Exploring an antibody interface with a trigger factor domain protein

The surface covered by this antibody Fv is formed by helices of the target, a protein annotated as containing a bacterial trigger factor ribosome-binding domain. Charged side chains lie here alongside aromatic and aliphatic ones.

The target sequence is: MTHGATATKEILMAMTLKLNVTFPLSIVVSSETIKDFQEAREEARKILADEKAKGRLKGETKYRVELLAGDKTDEQCFEQIYRQGIRECIKKDLAKEIAGSESRVRVGDVKVAFEAREVPEVELSERWTKTV

The starting antibody is: VH: QVQLTESGPGLVAPSQSLSITCTVSGFSLTSDAVHWVRQPPGKGLEWLVVILSDGSTYYNSALKSRLSISKDNSKSQVFLKMNSLQTDDTAMYYCARLLAKDYWGQGTTLTVSS VL: DIELTQSPATLSVTPGDSVSLSCRASQSVLMFLHWYQQKSHESPRLLIKYGALLMSGIPSRFSGSGSGTDFTLSINSVETEDFGMYFCQQSLSGARTFGGGTKLEIK

Antibody residues are marked heavy or light, and all others belong to the target; numbering runs sequentially along each chain. All structures and binding changes are computed, and none is confirmed by measurement. Each variant is built on and compared with the reference, the best design so far.

Is replacing light Tyr50 with Ile, in CDR-L2, affinity-enhancing, affinity-reducing or neutral? It is predicted to reduce affinity. The tyrosine lies against Phe37 and Ala40 and hydrogen-bonds to the Phe37 backbone. Isoleucine keeps only the main-chain bond to Arg64, and heavy-chain hydrogen bonds to Glu32 and Asp36 also disappear. A short, branched side chain probably cannot stand in for the ring and its hydroxyl.

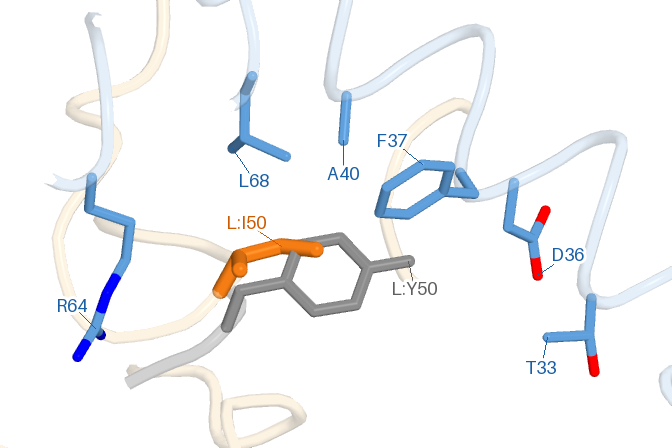
Light Tyr50 to Ile near Phe37, Ala40 and Arg64, with the old side chain gray, the new one orange and target residues blue. Only one of the repeated predictions is pictured each time, with dashes for its possible hydrogen bonds; only those that persist from model to model count as bonds in the text.

Does pairing heavy Leu99 to Ile with light Ala52 to Leu help, hurt or do neither? It hurts predicted binding. Heavy residue 99, in CDR-H3, meets Asp36 either way. Light residue 52, in CDR-L2, keeps Arg64 but loses Thr61, while the main-chain bonds from light Tyr50 to Arg64 and light Gly66 to Glu60 break. The loop may sit less comfortably, though either replacement could be responsible.

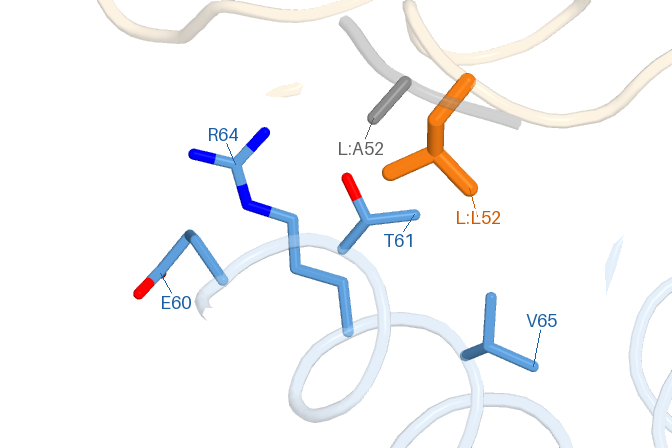
Light Ala52 to Leu beside Glu60, Thr61 and Arg64.

Is the light Ala52 to Tyr variant a poorer binder than the reference? No, it is predicted to be about equivalent. Tyrosine touches Thr61 and Arg64, as alanine does. The same main-chain bonds break, while light Lys49 and light Leu53 gain contacts, perhaps in compensation. There seems to be room for bulk here but little reward, and the starting design remains the reference.

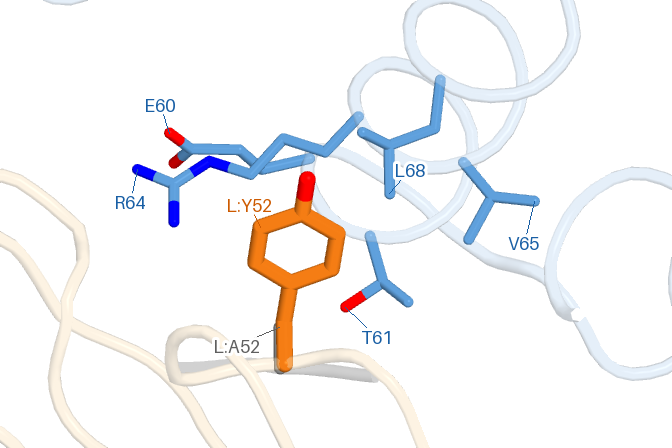
Light Ala52 to Tyr beside Thr61, Arg64 and Val65.

Say we change light Leu30 to Phe and light Met31 to Val, both in CDR-L1: gain, loss or no real change? The prediction is a gain, and this variant becomes the reference. Phenylalanine keeps Tyr82 and Gly85 and trades Ile81 for Ile86. Valine retains Arg64 and Ile81 but gives up Leu67. Glycine has no side chain, so Gly85 may leave a shallow hollow that suits a flat ring. Neither replacement can claim sole credit, and the gain comes despite losses elsewhere, including the bond from heavy His35 to Glu32.

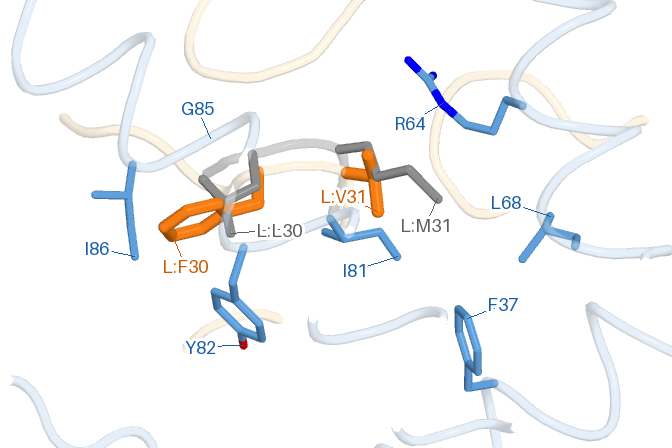
Light Leu30 to Phe and light Met31 to Val near Ile81, Tyr82, Gly85 and Ile86.

Do heavy Asp32 to Glu and light Leu53 to Phe together compromise recognition? Yes, modelled recognition suffers. In CDR-L2, phenylalanine extends leucine's contacts with Ala40, Glu43 and Ala44 to Ile47, Val65 and Leu68. In CDR-H1, glutamate preserves the salt bridge to Lys35 but brings its negative charge close to Glu39. That repulsion may outweigh the extra packing, although the ring could also be a poor fit.

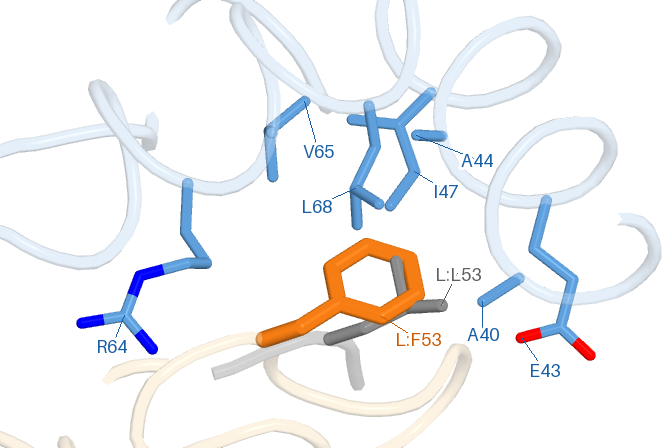
Light Leu53 to Phe among Ala40, Ala44, Ile47, Val65 and Leu68.

How should we classify heavy Ala33 to Met combined with light Phe30 to Glu? It is predicted to be strongly affinity-reducing. Beforehand, the CDR-H1 alanine only grazes Glu32, and the phenylalanine covers Tyr82, Gly85 and Ile86. Afterwards, the antibody cannot be placed reliably, so there are no new contacts to read. A charge on that largely nonpolar patch is a plausible cause, as is crowding by methionine.

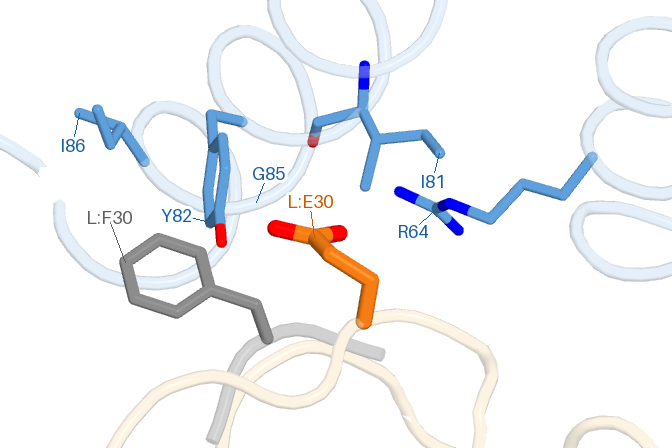
Light Phe30 to Glu near Tyr82, Gly85 and Ile86.

How does light Val31 to Leu rate: helpful, harmful or neutral? It is neutral in the prediction. Both side chains rest against Arg64 and Ile81, and the extra carbon finds no new partner. Either aliphatic residue appears adequate, and the reference keeps valine.

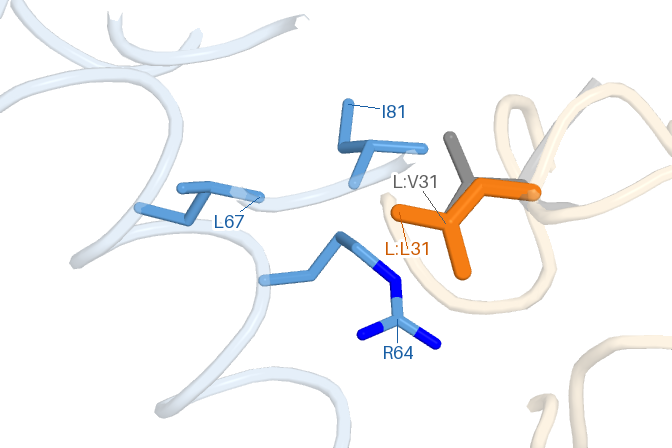
Light Val31 to Leu beside Arg64, Leu67 and Ile81.

Does the variant with heavy Leu99 to Ile and heavy Lys101 to Ala bind more poorly than the reference? Yes, it is expected to be a poorer binder. Within CDR-H3, isoleucine only brushes Asp36 where leucine sits firmly, and alanine gives up lysine's faint contact with Glu39. The antibody shifts, losing hydrogen bonds from heavy Ser31 to Lys35 and from light Tyr50 to Phe37. Branching near the backbone or removing a positive charge beside acidic residues could explain this. Heavy Ile99 has now appeared in both this variant and an earlier unfavorable one, but never alone.

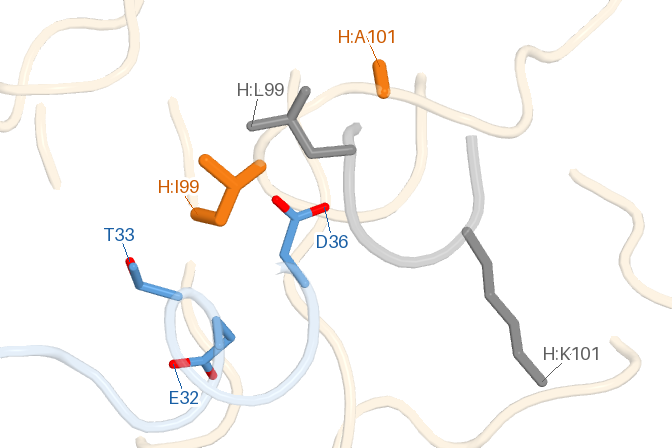
Heavy Leu99 to Ile and heavy Lys101 to Ala near Glu32, Thr33 and Asp36, with the old antibody laid onto the new pose.

Suppose we introduce heavy Lys101 to His and light Phe32 to Trp: does binding rise, fall or hold steady? Predicted binding rises, making this the reference. Histidine leans on Glu43 and hydrogen-bonds to it, where lysine merely skims Glu39. In CDR-L1, tryptophan keeps phenylalanine's contacts with Phe78 and Tyr82, adds Thr33, Phe37 and Ile81, and hydrogen-bonds to Tyr82. Its broader ring and NH group seem well suited to this aromatic cluster. Light Lys49 also forms a salt bridge with Asp36, and light Tyr50 a hydrogen bond to it. The two replacements' contributions cannot be separated.

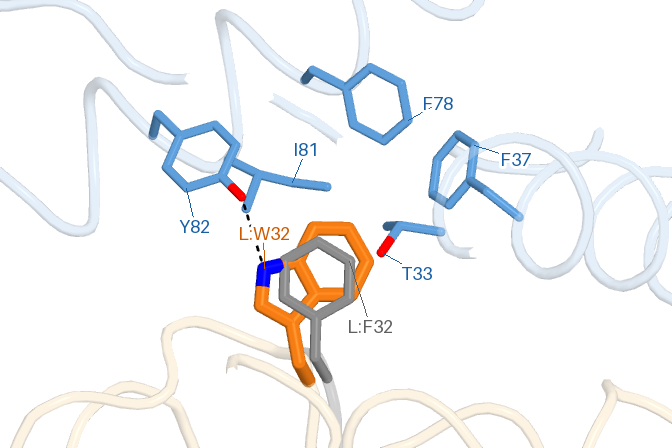
Light Phe32 to Trp among Thr33, Phe37, Phe78, Ile81 and Tyr82.

Is recognition compromised by light Phe30 to Ala together with light Tyr50 to Phe? Yes, computed binding weakens. Alanine no longer reaches Tyr82 or Gly85. Phenylalanine at light position 50 still lies against Phe37 and Ala40 but, lacking the hydroxyl, loses the hydrogen bonds to Asp36 and the Phe37 backbone. Either loss could matter, and the result agrees with the isoleucine variant in favoring tyrosine.

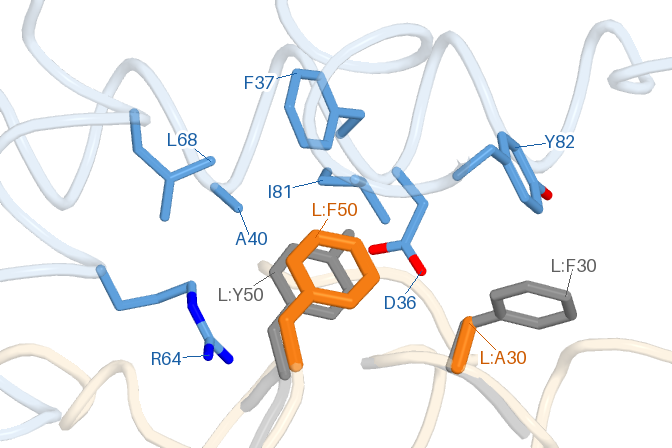
Light Tyr50 to Phe and light Phe30 to Ala near Asp36, Phe37, Ala40 and Tyr82.

Would heavy Asp32 to Leu plus light Lys49 to Thr enhance affinity, reduce it or leave it alone? The pair reduces predicted affinity. The aspartate's salt bridge to Lys35 and the framework lysine's salt bridge to Asp36 both vanish. Leucine makes only glancing contact with Lys35 and Glu39, and threonine with Ala40. Heavy Ala100 and light Tyr50 also lose hydrogen bonds to Asp36, suggesting that this stretch of helix needs charged partners.

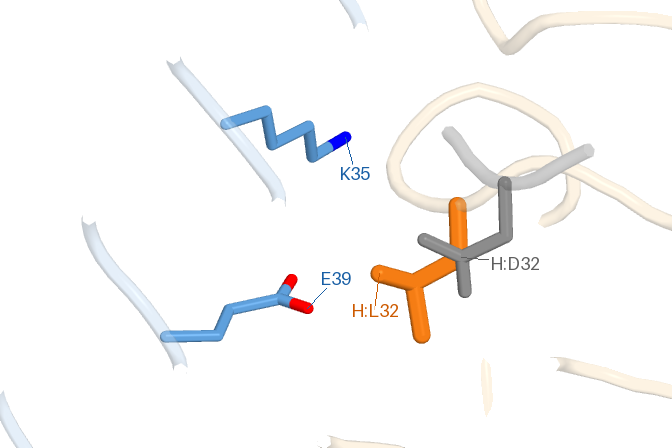
Heavy Asp32 to Leu beside Lys35 and Glu39.

Do heavy Leu52 to Tyr and light Phe30 to Trp help, hurt or make no difference? They hurt predicted binding severely. In the reference, the CDR-H2 leucine is just within reach of Glu32, and the phenylalanine rests on Tyr82 and Gly85. The variant yields no trustworthy binding arrangement. One or both larger rings may not fit, but no contacts are available to settle this.

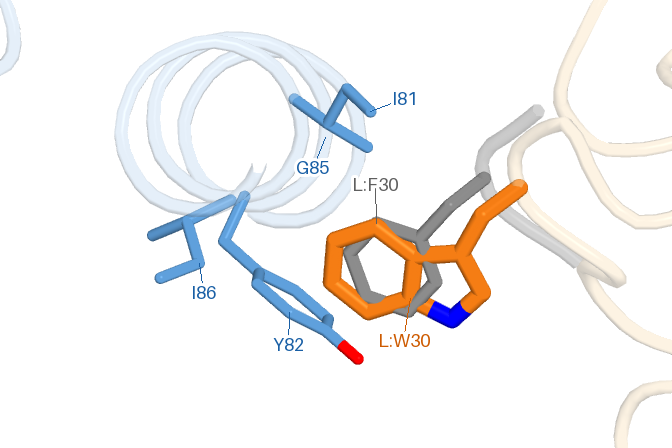
Light Phe30 to Trp near Ile81, Tyr82, Gly85 and Ile86.

With heavy Ser31 to Asp and light Leu53 to Gln, is the antibody a poorer binder than the reference? Yes, according to the prediction. In CDR-H1, the serine's main-chain bond to Lys35 gives way to a marginal contact, with no salt bridge despite the opposite charges. Glutamine swaps leucine's packing against Ala40 and Leu68 for loose contacts with these and their neighbors. A polar amide probably suits this mostly hydrophobic patch less well, though both replacements may contribute.

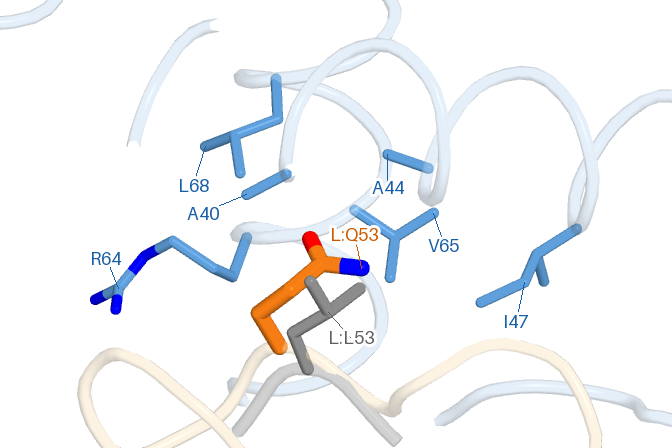
Light Leu53 to Gln among Ala40, Ala44, Val65 and Leu68.

Say we engineer light Leu92 to His into CDR-L3: gain, loss or no real change? A gain is predicted, and the variant becomes the reference. Neither side chain holds a steady contact with the target. Elsewhere, light Phe30 reaches Ile86 and light Tyr50 reaches Leu68. The effect may be indirect, since contacts at the replaced position do not explain it.

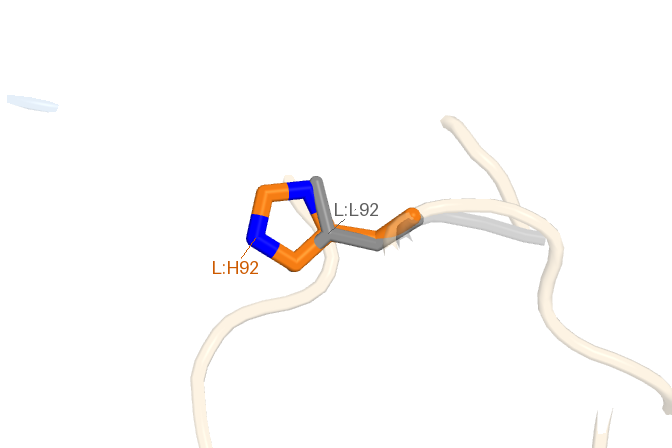
Light Leu92 to His, with no target residue close enough to be drawn.

This last variant is the best overall, with a confidently modelled interface and predicted binding far better than at the start. It carries light Leu30 to Phe, Met31 to Val, Phe32 to Trp and Leu92 to His, plus heavy Lys101 to His.

Its sequence is: VH: QVQLTESGPGLVAPSQSLSITCTVSGFSLTSDAVHWVRQPPGKGLEWLVVILSDGSTYYNSALKSRLSISKDNSKSQVFLKMNSLQTDDTAMYYCARLLAHDYWGQGTTLTVSS VL: DIELTQSPATLSVTPGDSVSLSCRASQSVFVWLHWYQQKSHESPRLLIKYGALLMSGIPSRFSGSGSGTDFTLSINSVETEDFGMYFCQQSHSGARTFGGGTKLEIK

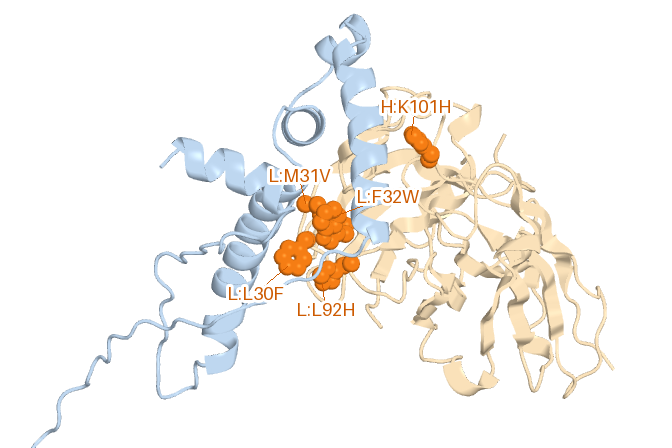
The final complex, with the target pale blue, the antibody pale orange and the side chains that differ from the start as orange spheres.

The predictions favor aromatic side chains on the target's nonpolar surface: light Phe30 over Tyr82, Gly85 and Ile86, light Trp32 among Phe37, Phe78, Ile81 and Tyr82, and light Tyr50 offering both a ring and a hydroxyl to Asp36 and Phe37. Valine or leucine serves at light 31, and leucine at light 53. Along the charged helix, they favor matched partners: heavy Asp32 for Lys35, light Lys49 for Asp36, heavy Arg97 for Glu39 and heavy His101 for Glu43, with heavy Leu99 lying alongside. Histidine is preferred to leucine at light 92, for unclear reasons.

They argue against replacing light Tyr50 with isoleucine. More tentatively, because the evidence comes from paired replacements, they discourage removing the salt bridges, placing negative charge near Glu39, putting isoleucine at heavy 99, enlarging heavy 33 or 52, and exchanging light Phe30 for a charged, tiny or bulkier residue.